Shaping a nanobody interface against staphylococcal VraC

The target is the Staphylococcus protein VraC, or possibly one domain of it. The site is mostly helical, bordered by strands and a loop, and mixes aromatic and aliphatic side chains with polar and charged ones. The binder is a 116-residue nanobody (VHH).

Target sequence: MQHYLLDSNQRLNVSFSKDSVAAYYQCFNQPYRKEVPPLMCASLWPKFDLFKKYANSELILTKSAINQTQKIEVDTIYVGHLEDIECRQTRNITRYTMALTLTKNDQHVITVTQTFIKAMK

Starting nanobody: EVQLVESGGGQVETGGSLRLSCQASGSTSGINYTAWFRQRPGKEREFVATIASKNGATTYGSSVKGRFTISRDNAKSTVYLQMNSLKPEDTAVYYCYAFLTFGESWGQGTQVTVSS

In silico complex, binder last:
Amino acid sequence: MQHYLLDSNQRLNVSFSKDSVAAYYQCFNQPYRKEVPPLMCASLWPKFDLFKKYANSELILTKSAINQTQKIEVDTIYVGHLEDIECRQTRNITRYTMALTLTKNDQHVITVTQTFIKAMK
Amino acid sequence: EVQLVESGGGQVETGGSLRLSCQASGSTSGINYTAWFRQRPGKEREFVATIASKNGATTYGSSVKGRFTISRDNAKSTVYLQMNSLKPEDTAVYYCYAFLTFGESWGQGTQVTVSS
Repeated sequence: MQHYLLDSNQRLNVSFSKDSVAAYYQCFNQPYRKEVPPLMCASLWPKFDLFKKYANSELILTKSAINQTQKIEVDTIYVGHLEDIECRQTRNITRYTMALTLTKNDQHVITVTQTFIKAMK
Repeated sequence: EVQLVESGGGQVETGGSLRLSCQASGSTSGINYTAWFRQRPGKEREFVATIASKNGATTYGSSVKGRFTISRDNAKSTVYLQMNSLKPEDTAVYYCYAFLTFGESWGQGTQVTVSS
């Protein structure tokens, strides 16, 4: 019972480089802005041990929910925390819900909650 | 995880052509788009071209539009940059970049040198 929470305590210093954010805006043919698009937070998930156990799986994003209270700025260090919210398997489909929260100076910046499925044959 | 390896760089005279390749390995089905960037001597890294994985839509930087073409071969997990009508100002290290559903990846870069 104790092991299911060990990875959920991990906190990492994370940031978004100007180059990565610029590439995102360019892909969608938008002018560059210093503000980081919230969905780029998904790029941070592989840094967390909790996510790495799923990294070689074929996952399909089915839902995103965003609760943002402050702007995310390029080249700025935030503290990231990834949590496993739910994992359910029905037939050949495994459903995962995880949330990544960023803080700065102990203040909430954003929570991105994403749900994925894994198809099995 | 996705690893990107660029190739095809080298020296070429003004007006010449080169084709760069970016081969992806690992969990490549998670790539949402692939892009090329370049860093000219003494300059910041700048955008060159992008191709979206879903629909193949492309976008180009203004300095290369009409001369460069980005394309892909999904069977080889490879993205190409065809560079025509090369000029000395195209001299740079060219980097492949992939944005993933989860994560991002940069290649190590390949040098392109255009001589007069």

Residues are numbered sequentially along each chain, not by an antibody scheme. Every structure and binding change here comes from computer prediction, not from measurement.

In the starting model, the binder's CDR3 reaches target Tyr24, Met40 and an aromatic cluster around Trp45, while CDR1, CDR2 and the framework cover the helical stretch from target Lys18 to Cys27. Each mutant is compared with its parent, the best design up to that point.

1. G103N, in CDR3, is computed to be strongly unfavorable. Binder Gly103 lies in light contact with target Ala42, Ser43 and Pro46, and with asparagine there the model cannot place the nanobody reliably. Glycine has no side chain and allows unusual backbone angles, so the substitution may crowd the target or strain the loop. The parent is kept.

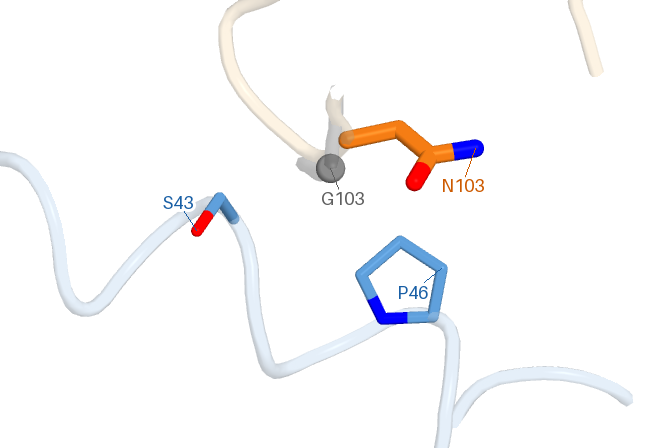
G103N near target Ser43 and Pro46, with the old side chain in gray, the new one in orange and target residues in blue. Each close-up shows one of several predicted models, with close polar atoms joined by dashes; the text goes by what most predictions agree on, which may be fewer bonds.

2. S27N, in CDR1, leaves predicted binding about the same. The binder's serine only grazes target Ala55 and Asn56, whereas the longer asparagine forms a hydrogen bond to the backbone of target Ser57. A bond at the rim of an interface may do little more than replace one to water. The substitution is not carried forward.

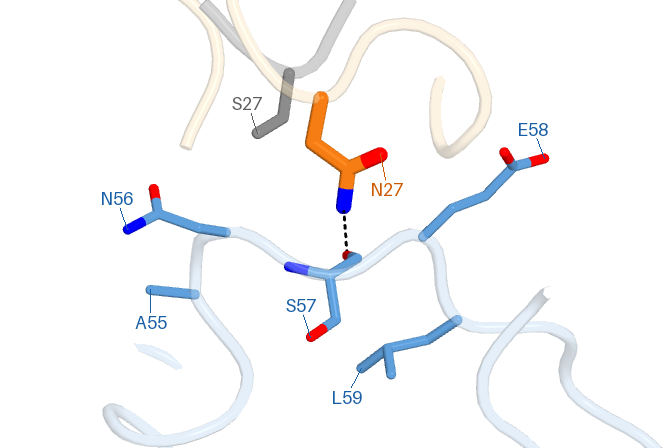
S27N beside the target segment from Ala55 to Leu59.

3. F99W with G103N, both in CDR3, gives a much poorer predicted binder. In the parent, Phe99 rests against target Tyr24 and Met40, and Gly103 skims the neighboring helix; the mutant has no dependable docking position. G103N alone was already very damaging, so this says little about tryptophan at 99. Neither substitution is kept.

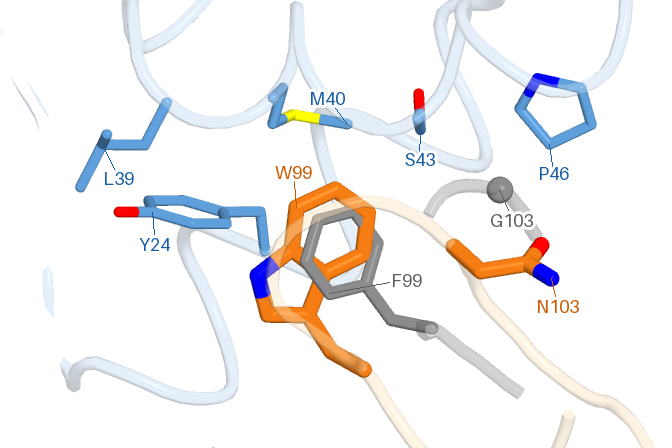
F99W and G103N with target Tyr24, Leu39, Met40, Ser43 and Pro46.

4. For F99R with T101I, again in CDR3, the predicted effect is negative. The parent's Phe99 contacts target Tyr24 and Met40, and its Thr101 just reaches target Ala42, but the mutant's placement is too uncertain to read contacts from. Putting a charge on a largely nonpolar patch is a plausible cost, though the two substitutions cannot be separated. The parent stands.

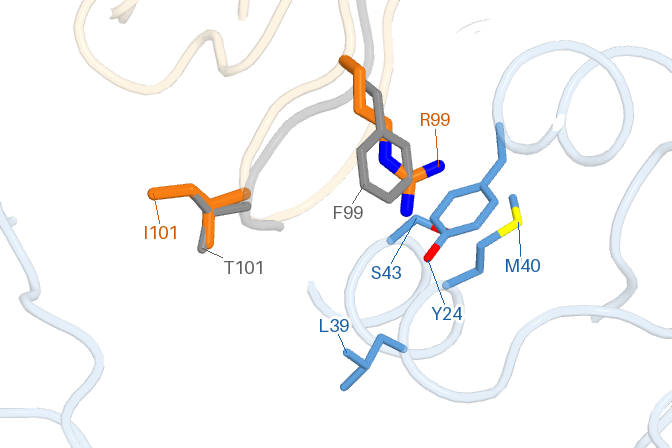
F99R and T101I with target Tyr24, Leu39, Met40 and Ser43.

5. With Y33F, in CDR1, predicted binding is stronger. Binder Tyr33 lies against target Ala23 and Cys27 and hydrogen-bonds to the backbone of target Tyr24. Phenylalanine gives up that bond, keeps the other contacts and now nestles against Tyr24 as well. The spot seems to suit a plain aromatic ring, perhaps because burying the hydroxyl costs more than its bond returns. This mutant becomes the parent.

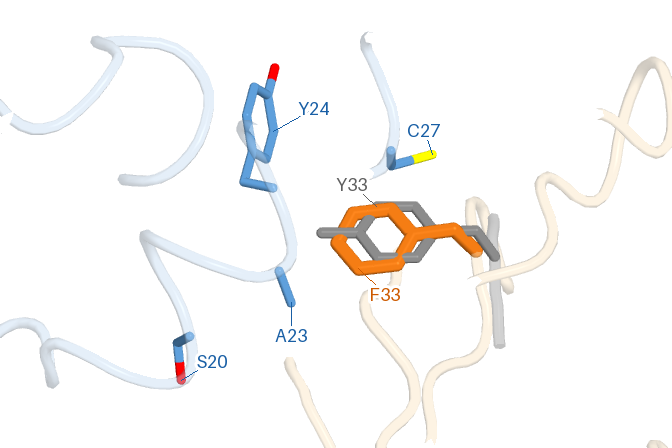
Y33F among target Ser20, Ala23, Tyr24 and Cys27.

6. T28N, also in CDR1, is computed to be favorable. Binder Thr28 has no persistent contact with the target. Asparagine hydrogen-bonds to the backbone of target Tyr54, and its own backbone pairs with that of target Leu59. Elsewhere, binder Arg45 loses its packing with target Asp19, and binder Thr59 loses a bond to the backbone of target Gln26. The new CDR1 anchor apparently outweighs these losses, and T28N joins Y33F in the parent.

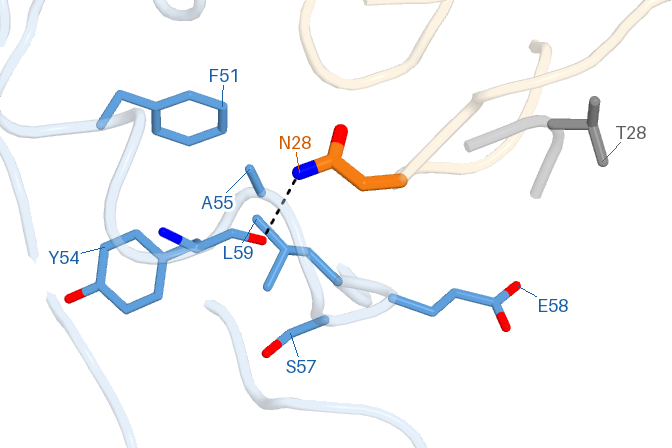
T28N near target Phe51, Tyr54 and Leu59, with the old binder laid onto the new pose.

7. Y97Q with G103I, both in CDR3, makes predicted binding far weaker. In this parent, Tyr97 covers target Ala23, and Gly103 forms a main-chain hydrogen bond with target Ala42. The mutant yields no trustworthy arrangement of the complex. A branched side chain at 103 could block that close approach, but the lost aromatic ring at 97 may also matter. Both substitutions are dropped.

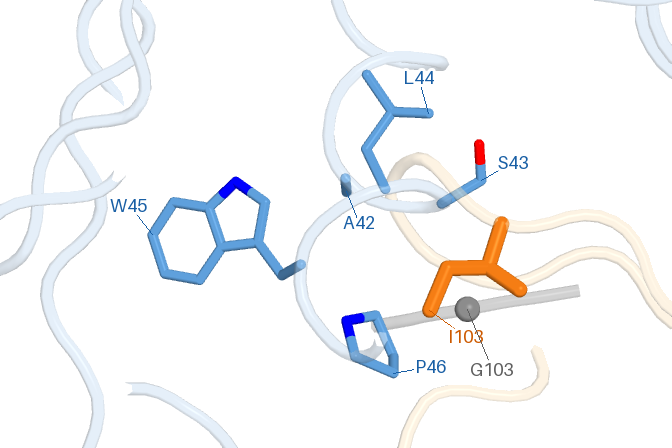
G103I against target Ala42 to Pro46, with the mutant laid onto the earlier design's pose.

8. T50G with A52Q, both in CDR2, produces a better predicted binder. Binder Thr50 sits against target Cys27, a contact that glycine nearly gives up. Ala52 has no lasting contact, but glutamine reaches the backbone of Cys27 with a hydrogen bond and lies against target Phe28. Binder Thr59 regains its bond to target Gln26, while binder Phe37 and Phe99 add contacts with target Asp19 and Ser43, respectively. Glycine may make room for the glutamine, but neither is tested alone, so the credit goes to the pair. Both enter the parent.

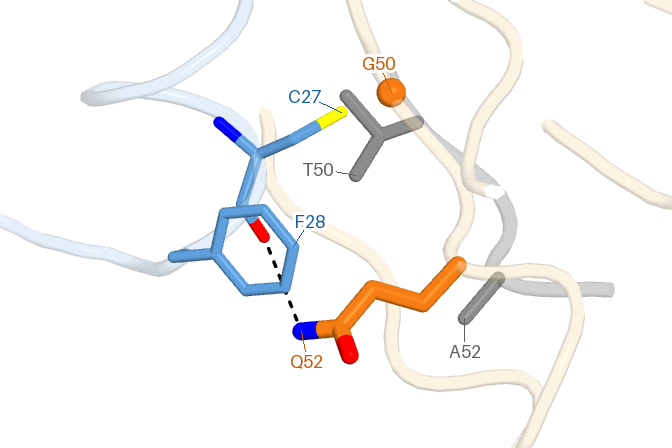
T50G and A52Q next to target Cys27 and Phe28.

9. The predicted effect of N28I, in CDR1, is negative. The binder's asparagine bonds to the backbones of target Tyr54 and Leu59, while isoleucine makes no consistent contact. Binder Ser29 gains a hydrogen bond to target Glu58 and binder Phe102 meets target Ala42, but binder Phe99 leaves target Ser43. Like the original threonine, isoleucine is branched near the backbone and lacks an amide, which suggests that asparagine's shape and bonding matter here. Asn28 stays.

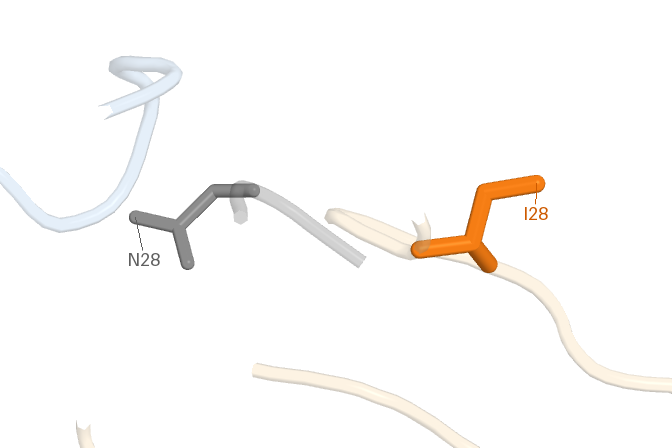
N28I, with the old binder laid onto the new pose and no target residue close enough to be drawn.

10. G103A, in CDR3, is a far poorer predicted binder. The glycine's main-chain bond with target Ala42 gives way to faint contact with Ala42, Ser43 and Pro46. Binder Asn28 also loses its bonds to target Tyr54 and Leu59, and binder Phe99 loses target Ser43. Even a methyl group appears enough to unseat CDR3 and disturb CDR1. The parent keeps its glycine.

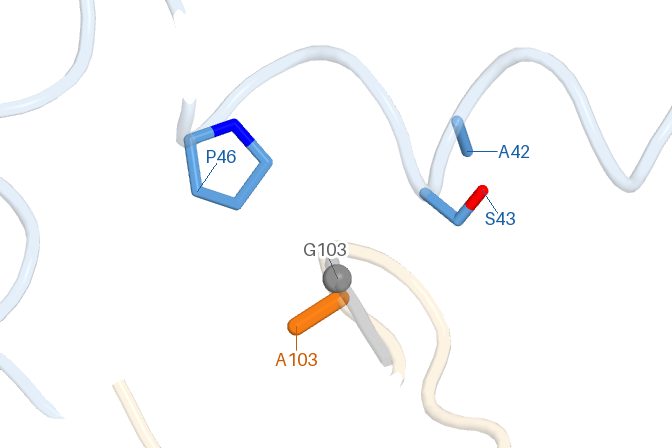
G103A facing target Ala42, Ser43 and Pro46.

11. N28I with T34M, both in CDR1, is computed to be unfavorable. Isoleucine again forfeits the bonds to target Tyr54 and Leu59. Binder Thr34 brushes target Cys27, whereas methionine finds no regular partner. N28I alone gives a similar decline, so T34M shows no sign of rescuing it. Neither is adopted.

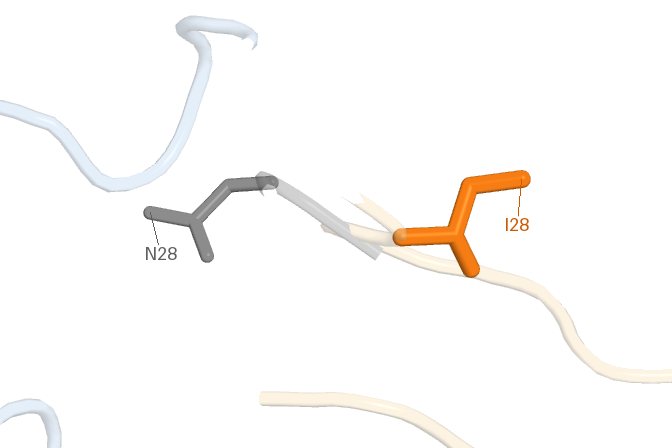
N28I in the double mutant, with the old binder laid onto the new pose and no target residue near enough to show.

12. S29A in CDR1, combined with F99R in CDR3, weakens predicted binding. Alanine loses the serine's marginal contact with target Leu59. Arginine keeps target Tyr24 but gives up Met40 and Ser43, which phenylalanine also covered. Binder Asn28 loses its hydrogen bonds, binder Phe33 trades target Ala23 for Gln26, and binder Glu104 and Trp106 add packing with target Ser20 and Ala23, respectively. Both mutants carrying F99R decline, which fits a preference for a nonpolar ring, although neither isolates it. The parent is unchanged.

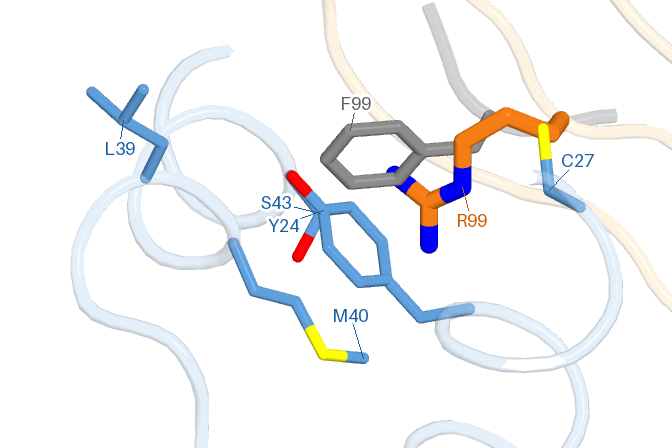
F99R with target Tyr24, Cys27, Leu39, Met40 and Ser43.

13. F102Y, in CDR3, yields a poorer predicted binder. Binder Phe102 sits among target Trp45, Phe51, Leu59 and Phe116. Tyrosine keeps the aromatic neighbors, loses Leu59, adds Ala42, Pro46 and Gln114, and hydrogen-bonds to Gln114. However, binder Asn28 loses its bonds to target Tyr54 and Leu59, and binder Phe99 loses target Ser43. Accommodating the hydroxyl may shift the nanobody, so that a local gain costs contacts elsewhere. Phe102 is retained.

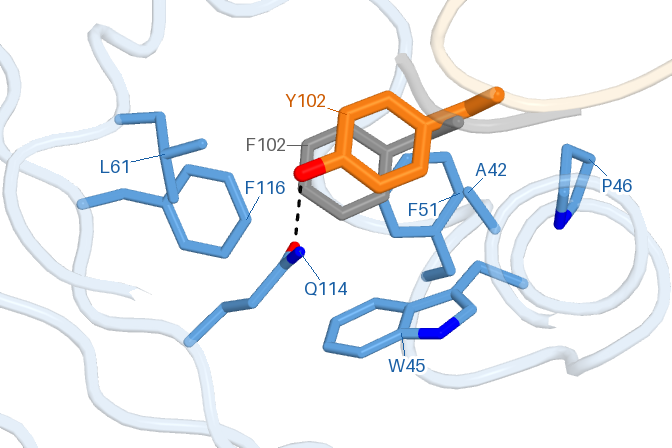
F102Y among target Trp45, Phe51, Gln114, Phe116 and their neighbors.

14. For E104T, in CDR3, the predicted effect is strongly negative. The binder's glutamate hydrogen-bonds to target Ser20 and lies along Ser43, while threonine manages only slight contact with Ser43. The binder also loses the salt bridge from its Glu44 to target Lys18, the contact of its Phe37 with target Asp19, and that of its Tyr97 with target Ser20. Threonine is probably too short to reach Ser20, loosening this side of the interface. Glu104 remains.

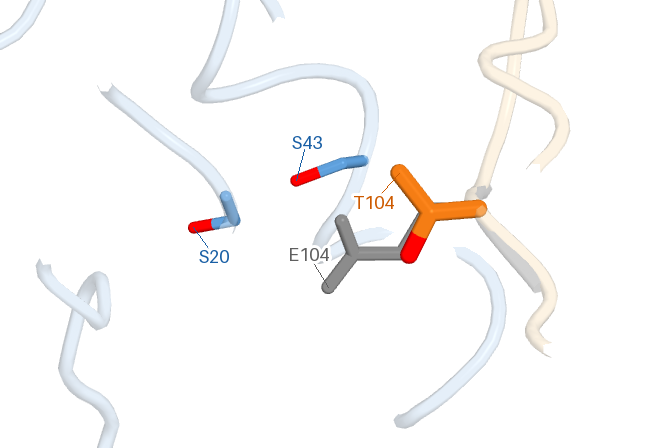
E104T with target Ser20 and Ser43.

15. With G50K, in CDR2, predicted binding is much weaker. Where glycine hardly meets target Cys27, lysine presses against it and bonds to its backbone. Binder Phe37 moves from target Asp19 to Gln26 and Cys27, and the backbone of binder Phe47 bonds to Gln26, but binder Phe33 loses target Ala23 and Tyr24. The long, charged side chain seems to win its contacts by displacing more valuable ones. The substitution is discarded.

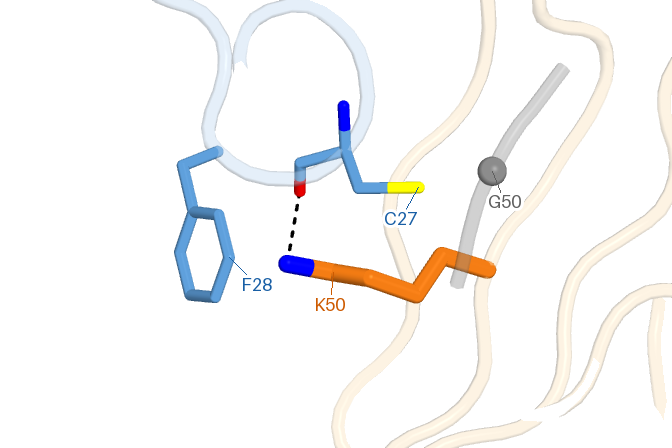
G50K beside target Cys27 and Phe28.

16. G103R, in CDR3, is computed to be highly unfavorable. The parent's Gly103 is bonded main chain to main chain with target Ala42, whereas the arginine mutant cannot be positioned with any certainty. A position that seems too tight for alanine is unlikely to hold this bulky, charged residue. The parent carries on.

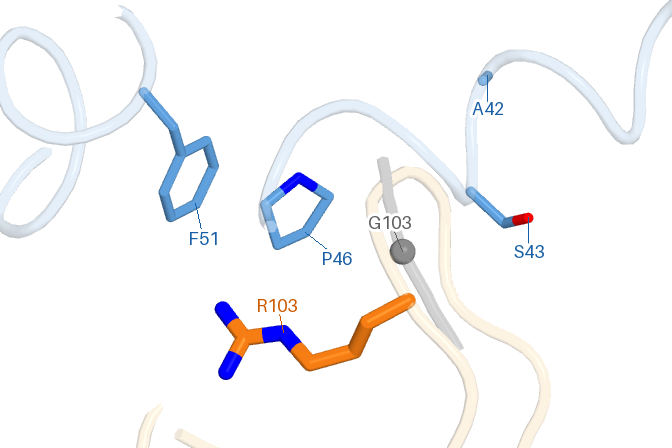
G103R with target Ala42, Ser43, Pro46 and Phe51.

17. G103S, in CDR3, makes a much poorer predicted binder. Serine loses the main-chain bond to target Ala42 and only skims Ala42, Ser43 and Pro46. Binder Asn28 loses its bonds to target Tyr54 and Leu59, and binder Glu104 leaves target Ser43. The resemblance to G103A suggests that the difficulty lies in having any side chain here, whatever its polarity. Glycine is kept.

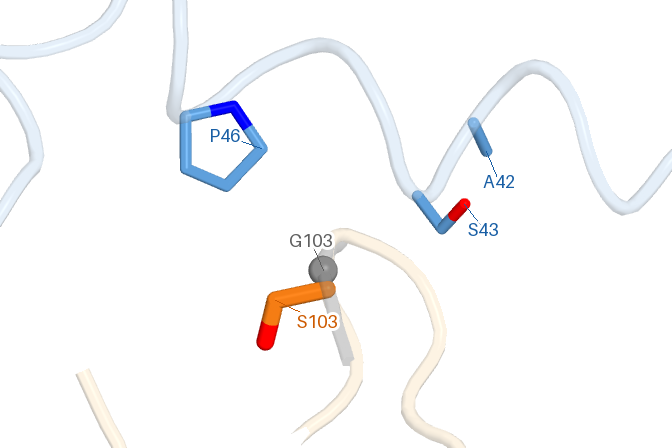
G103S next to target Ala42, Ser43 and Pro46.

The best design overall is mutant 8, which carries T28N, Y33F, T50G and A52Q. It is a far better predicted binder than the starting nanobody, and its interface is modelled with confidence.

Final nanobody: EVQLVESGGGQVETGGSLRLSCQASGSNSGINFTAWFRQRPGKEREFVAGIQSKNGATTYGSSVKGRFTISRDNAKSTVYLQMNSLKPEDTAVYYCYAFLTFGESWGQGTQVTVSS

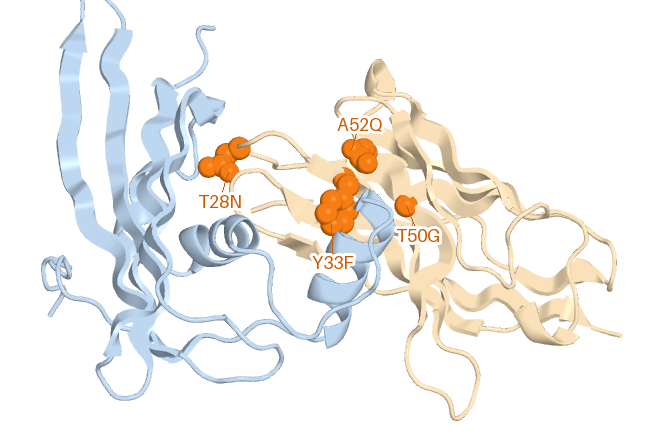
The whole final complex, with the target in pale blue, the binder in pale orange and side chains that differ from the start as orange spheres.

Against VraC, the predictions favor aromatic rings on the nonpolar patches. Binder Phe33 covers target Ala23, Tyr24, Cys27 and Phe28, and binder Phe102 sits among target Trp45, Phe51, Leu59 and Phe116. At both positions phenylalanine does better than tyrosine, even though tyrosine forms a hydrogen bond. Phenylalanine also seems to suit binder position 99, over target Tyr24 and Met40, though it was never replaced alone.

The predictions also favor well-placed polar anchors: asparagine at binder position 28 for the backbones of target Tyr54 and Leu59, glutamate at 104 for target Ser20, and glutamine at 52, paired with glycine at 50, for the backbone of target Cys27. Framework Glu44 and Arg45 form salt bridges with target Lys18 and Asp19, but their importance is not tested directly.

Most consistently, the predictions favor glycine at binder position 103, where the main chain meets target Ala42. They argue against any side chain there, lysine at 50, isoleucine at 28, threonine at 104 and, less certainly, arginine at 99. A new contact is best judged by whether the rest of the modelled interface survives it.